The target was an ACT domain-containing protein from Paenibacillus.

Target sequence: MRTHVLSILLERRPQALQRVTGLLSRGNVDVERWVLGMGDEKDEWQVVLAIRADNTGLNWLIQRLDRQLEVTTVTCCDWKDPEIREWVSRVTGLPCERED

Starting minibinder: SEKLRKLLERLREILEELKEEFEESDDPDEGVQVIVDANEEMQNTVAEIKEVIEESDDEEENEEVKKIAIEIIEEFQRDILHFLLLINKRSRSQ

Here is the predicted structure of the unmutated complex.
């Protein structure tokens, strides 16, 4: 099992959040970190997750997220990625200095 | 600064109101809406804190405010995830 970072863009609808968290609840994944923020568009949210999963659990989750009509994009990234750190800082409004 | 203290108090208030309103909700759709509304208010308040910090020369106060705000925001994000997972669990426990 390894730590993976997912960036999920989804429609700004309450049911979309329920579908994403439902898949997290059903998957063989441990959610270590969660950030819900606004996406680049006013009608989108962005969720950034840090999860522990093996490749089977990760691939299952990504495939199921991609099938959701309300999910626009799923990207596998790295929490140490400067772009992800900057996004978290923008969403929270504060520097992301405590990671790691 | 009194403005930064009031904004930090607003962050704590939003978090506590979330907990109370979620506990009072029985309908899953209402519970999710409570979370969504609280998250938006949290982000708006954080944006105000950022603006005040950018205009302030008091680095020591700014760092302390950032530290406190981060702690509240982290608790908030953990709580909304926990609440969203609870909604899903109750929907499946029928």
């Amino acid at each position: 099992m390894r730590t993976h970072v997912l960036s999920i863009l989804l429609e700004r609808r309450p049911q979309a959040l329920q579908r994403v968290t439902g898949l997290l609840s059903r998957g063989n994944v441990d959610v270590e970190r969660w950030v819900l923020g606004m996406g680049d568009e006013k009608d989108e949210w962005q969720v950034v997750l840090a999860i522990r999963a093996d490749n089977t659990g990760l691939n299952w989750l990504i495939q199921r997220l991609d099938r959701q009509l309300e999910v626009t994009t799923v990207t596998c990234c790295d929490w140490k990625d400067p772009e992800i750190r900057e996004w978290v800082s923008r969403v929270t409004g504060l520097p992301c200095e405590r990671e790691d | 600064s009194e403005k930064l203290r009031k904004l930090l108090e607003r962050l704590r208030e939003i978090l506590e109101e979330l907990k109370e309103e979620f506990e009072e909700s029985d309908d899953p759709d209402e519970g999710v809406q409570v979370i969504v509304d609280a998250n938006e208010e949290m982000q708006n308040t954080v944006a105000e804190i950022k603006e005040v910090i950018e205009e302030s020369d008091d680095e020591e106060e700014n760092e302390e405010v950032k530290k406190i705000a981060i702690e509240i925001i982290e608790e908030f994000q953990r709580d909304i995830l926990h609440f969203l997972l609870l909604i899903n669990k109750r929907s499946r426990s029928q």

All structures and effects on binding described here were computed, and none was measured experimentally.

## Variant 1: Q43H

Applied to the starting binder, Q43H was predicted to benefit binding. On helix 2, histidine kept glutamine's hydrogen bond to the backbone of target L36 and packed against M38 instead of G37. That packing may have outweighed two losses: binder E40's salt bridge to target R12 and binder I73's contact with target T92. This variant became the current lead.

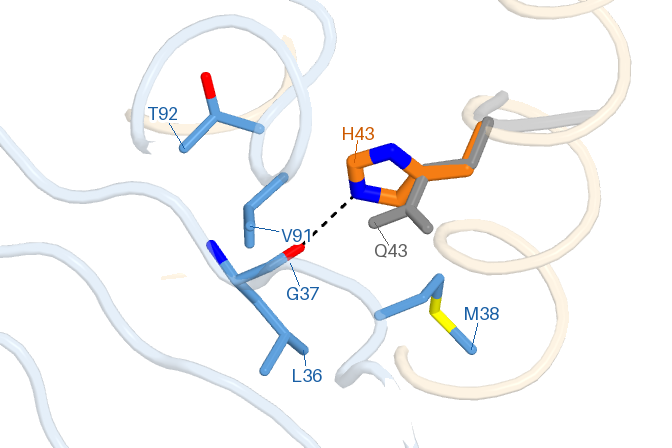
Q43H beside target L36, G37 and M38, with the old side chain gray, the new one orange and target residues blue. These views use one predicted model apiece and draw its polar contacts as dashes; only those that persist from model to model count as bonds in the text.

## Variant 2: V32L, N39H, K66E, I70F

The sequence containing V32L, N39H, K66E and I70F was predicted to bind more tightly. On helix 2, L32 still met target P14 and Q18, while H39 kept the hydrogen bond to target L36's backbone and added packing against G37. On helix 3, E66 grazed the target's G93–P95 loop, and F70 lay against target T92 and L94 rather than P95. Binder H43 lost its hydrogen bond. Broader packing may have helped, though no mutation could be credited alone. All four were carried forward.

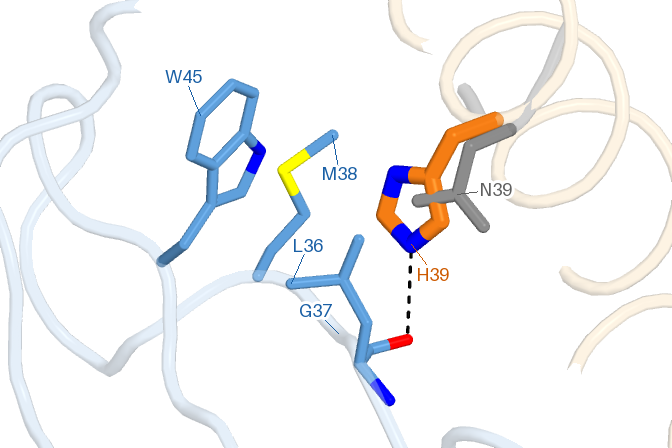
N39H with target L36, G37 and M38.

## Variant 3: I73V, E74M

For I73V with E74M, the predicted effect on binding was neutral. On helix 3, valine still reached target T92, while methionine traded E74's salt bridge to target R33 for glancing contacts with V35 and T92. Binder I80 gained packing against target L36, perhaps compensating. The current lead stood.

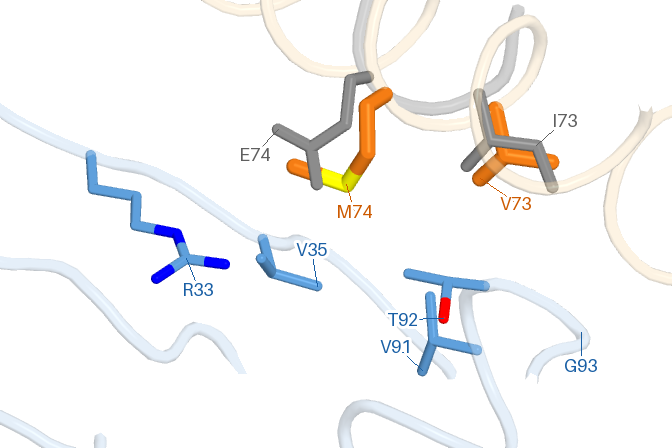
I73V and E74M near target R33, V35 and T92.

## Variant 4: E40D

The binder was changed by E40D, with no net effect on predicted binding. On helix 2, E40 had only brushed target R12 and M38, whereas the shorter aspartate formed a salt bridge with R12. Surface ion pairs compete with water, which may explain the lack of benefit. The mutation was not kept.

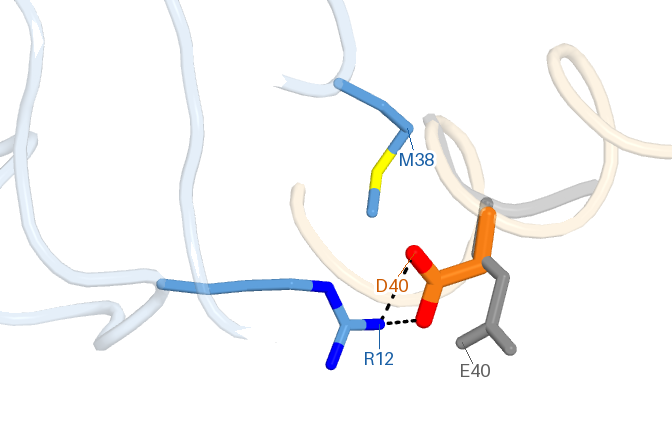
E40D beside target R12 and M38.

## Variant 5: I80T

Once I80T was introduced, the binder was predicted to bind far more loosely. On helix 3, isoleucine had lightly touched target W34 and L36, while threonine grazed only W34. Several hydrogen bonds disappeared, including that from binder Q77 to target W34. A smaller, polar side chain may have unsettled this hydrophobic patch, and I80 stayed.

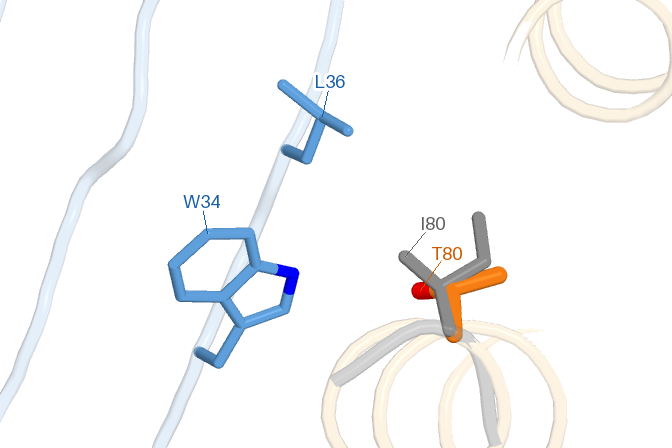
I80T next to target W34 and L36.

## Variant 6: Q77I

Compared with the current lead, Q77I was judged far worse in predicted binding. From helix 3, glutamine had packed along target W34, V35 and L36, hydrogen bonding to W34 and the L36 backbone. The variant could not be placed reliably on the target and was dropped. Isoleucine's side chain cannot form hydrogen bonds, so the mutation probably removed an anchor to this strand.

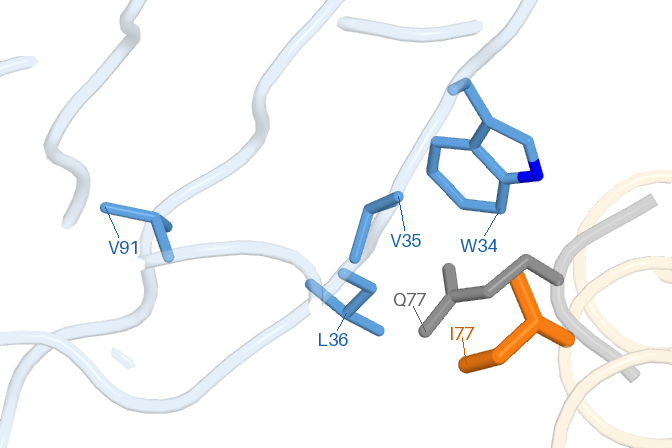
Q77I alongside target W34, V35 and L36.

## Variant 7: D29L, L32V, A69L, L81T

Applied together, D29L, L32V, A69L and L81T were predicted to be highly detrimental to binding. On helix 2, L29 gained target P14 and Q15, while V32 exchanged target Q18 for L17. On helix 3, L69 made no lasting contact, and T81 kept target W34 but lost V31. Polar threonine in a hydrophobic site was one possible cause, but it was not isolated. None was kept.

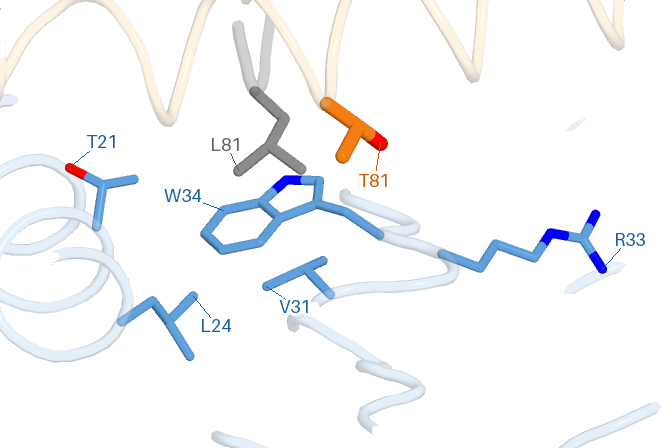
L81T near target V31 and W34.

## Variant 8: A69N, R92A

The sequence containing A69N and R92A, both on helix 3, bound more tightly in the prediction. N69 only skimmed target T92 and G93, and A92 gave up arginine's hydrogen bond to target S25, so these local contacts did not explain the gain. It may have arisen elsewhere: binder E63 and I80 gained packing against target R98 and L36, respectively, and binder N88 hydrogen bonded to target T21's backbone. This variant became the current lead.

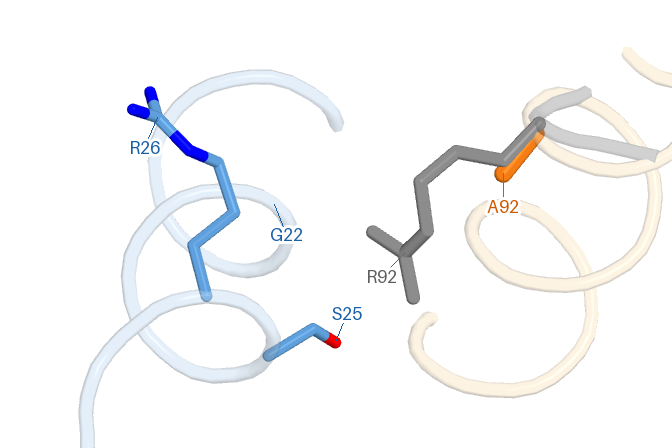
R92A with target G22, S25 and R26.

## Variant 9: D29F, V36A, L81K, I87V

For D29F, V36A, L81K and I87V, the binding prediction was strongly unfavorable. In the current lead, D29 grazed target Q15, V36 packed against target P14 and W45, L81 against target V31 and W34, and I87 against target Q18. The variant gave no dependable bound structure and was discarded. Burying lysine's charge while trimming two hydrophobic side chains was a plausible cause.

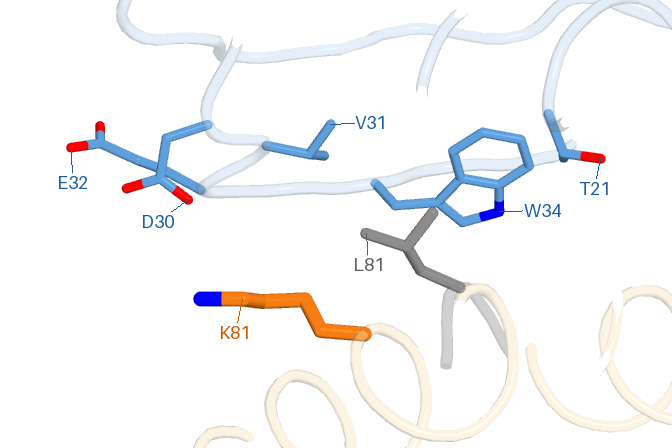
L81K beside target V31, E32 and W34.

## Variant 10: L32Q, Q33S, I80E, L81F

The binder received L32Q, Q33S, I80E and L81F, and a large impairment of predicted binding followed. Binder Q32 hydrogen bonded to target Q18, and binder S33 lost a faint contact with target P14. On helix 3, E80 hydrogen bonded to target W34, while F81 added target T21 and L24. These contacts came with a different binding arrangement, perhaps because charge and bulk fitted the original hydrophobic site poorly. The current lead stood.

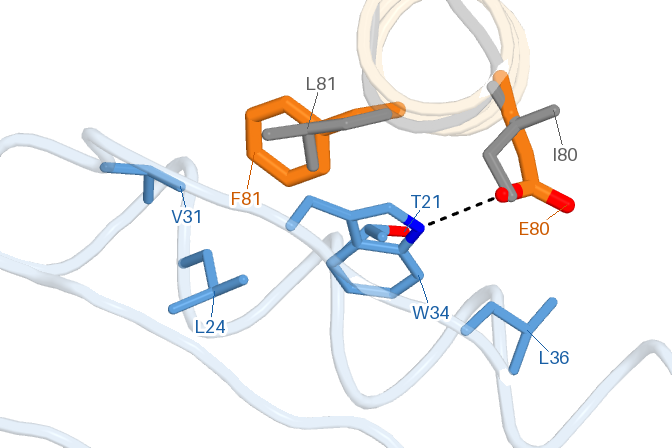
L81F and I80E among target T21, L24, V31, W34 and L36.

## Variant 11: V36I, F70M, L81K, L84F

With V36I, F70M, L81K and L84F in place, the binder was expected to bind far more loosely. All four original residues had packed against the target, L84 against its L17, T21 and W34. No trustworthy complex emerged, and nothing was kept. Lysine at binder position 81 again came under suspicion, although crowding by F84 could also have contributed.

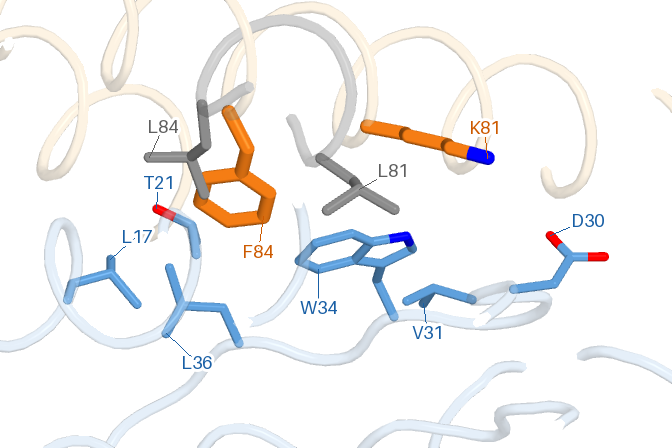
L84F and L81K near target L17, T21, V31 and W34.

## Variant 12: L81V

Set against the current lead, L81V was judged about equivalent in predicted binding. Valine kept target W34 but lost V31, while binder L85 gained target T21. The V31 contact thus seemed dispensable, and hydrophobic character may have mattered more here than reach. L81 was retained.

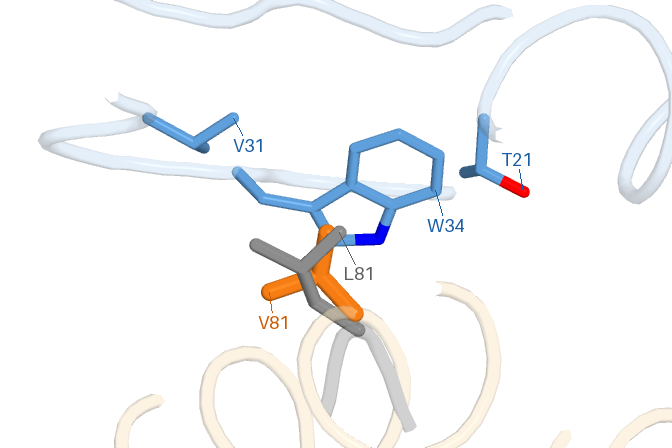
L81V with target T21, V31 and W34.

## Variant 13: E74D

Applied to the current lead, E74D was predicted to harm binding. Aspartate kept the charge but lost the salt bridge to target R33, probably because it was too short. Binder E63 and E66 also lost contacts with target R98. Since variant 3 had tolerated losing the R33 bridge, the cost may have reflected these wider losses or the absence of substitute contacts like methionine's. E74 stayed.

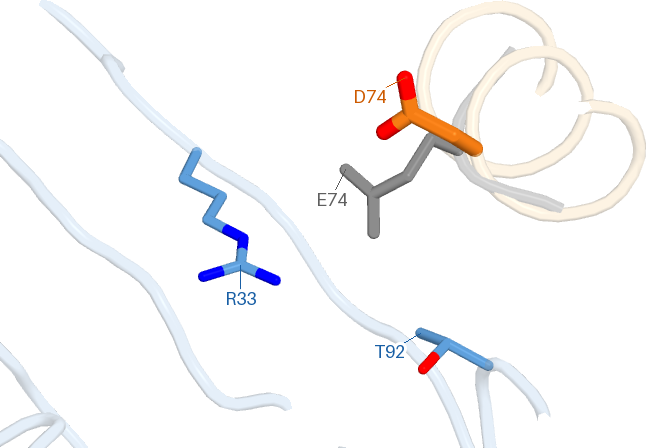
E74D near target R33 and T92.

## Variant 14: E40F, Q77L

For E40F with Q77L, the computed effect on binding was very unfavorable. F40 replaced a salt bridge to target R12, present in the current lead, with packing against W45. L77 hydrogen bonded to target W34 through its own backbone but lacked glutamine's packing and bond to target L36. The result echoed Q77I, though E40F may have shared the blame. Neither was kept.

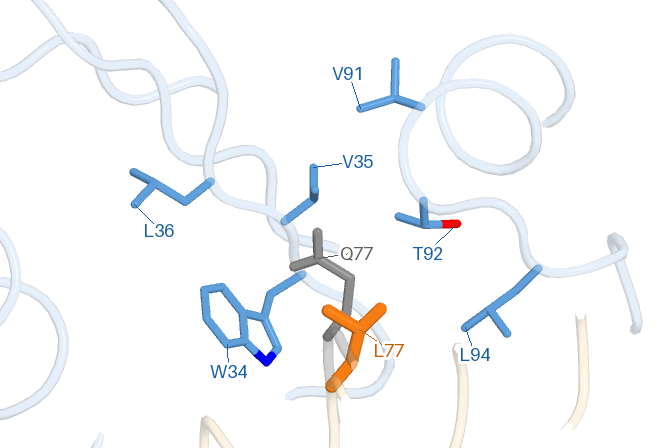
Q77L beside target W34, V35 and L36.

## Variant 15: V46L, E63W, E66H, F70T

The binder was changed by V46L, E63W, E66H and F70T, and predicted binding suffered. L46 on helix 2 remained peripheral. On helix 3, W63 packed against target P95 and R98, while H66 and T70 hydrogen bonded to the backbones of target G93 and L94, respectively. These contacts apparently did not repay the lost salt bridges to target R98 and packing against T92. The variant was set aside.

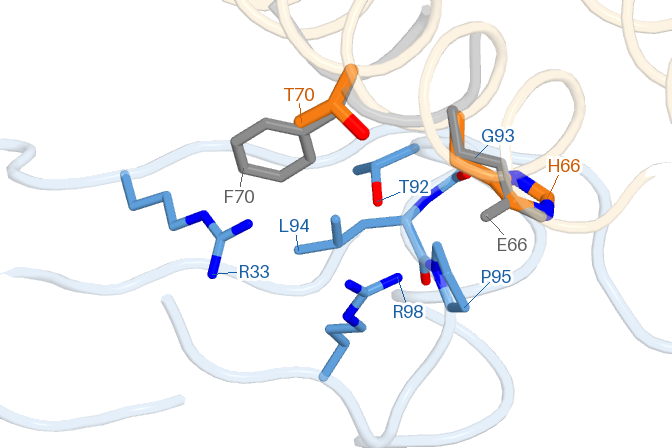
E66H and F70T with target T92, G93, L94, P95 and R98.

## Variant 16: V36Y, E40D, E66I, L81F

Once V36Y, E40D, E66I and L81F were introduced, the binder was predicted to bind more loosely. Y36 added a hydrogen bond to target P14's backbone, D40 preserved the bridge to target R12, and F81 added target T21. I66 packed against target L94 and P95 but gave up the R98 salt bridge. That loss, or crowding by the new aromatic rings, may have been responsible. None was kept.

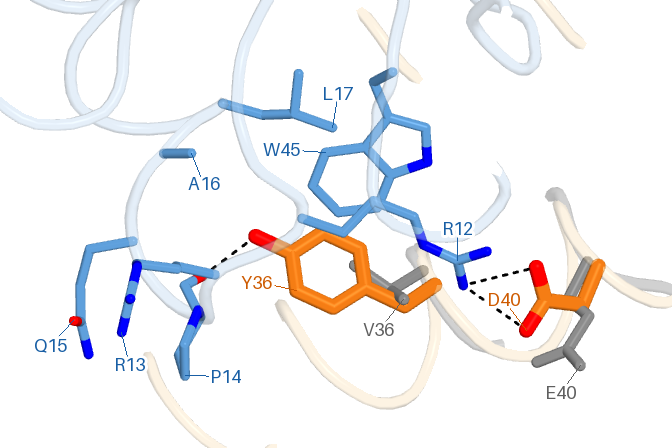
V36Y and E40D near target R12, P14, L17 and W45.

## The final design

Variant 8 was the best overall, carrying V32L, N39H, Q43H, K66E, A69N, I70F and R92A. It was predicted to bind far better than the starting design, with a confidently modeled interface.

Final sequence: SEKLRKLLERLREILEELKEEFEESDDPDEGLQVIVDAHEEMHNTVAEIKEVIEESDDEEENEEVEKINFEIIEEFQRDILHFLLLINKRSASQ

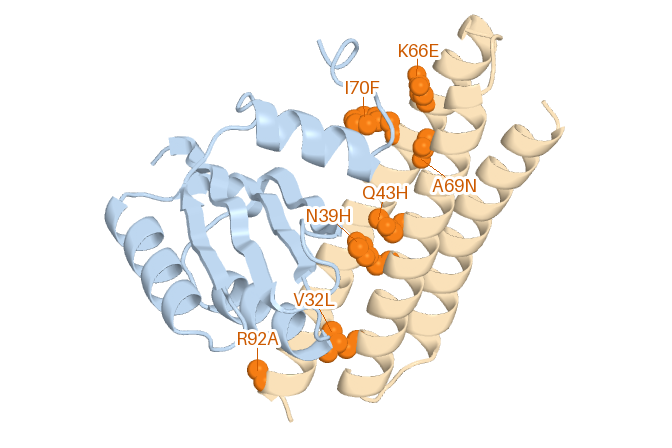
The final complex, with the target pale blue, the binder pale orange and side chains that differ from the start as orange spheres.

## What this target wanted

The predictions favored hydrogen bonds to the target's W34–L36 strand, supplied by binder Q77 and H39, with hydrophobic packing alongside from binder I80, L81 and L84. On helix 2, they favored nonpolar L32 and V36 around target P14, and H43 against target M38. On helix 3, the preferred design placed hydrophobic F70 and I73 against target T92 and polar N88 against target T21. Binder acids met target arginines: E40 with R12, E74 with R33, and E63 and E66 with R98.

The predictions tolerated aspartate at binder position 40 and valine at 81. They argued against replacing Q77 with an aliphatic residue, making I80 polar or shortening E74 to aspartate. Polar, charged or aromatic residues at binder position 81, and loss of the bridges to target R98, also looked best avoided, although that evidence came only from variants with other changes.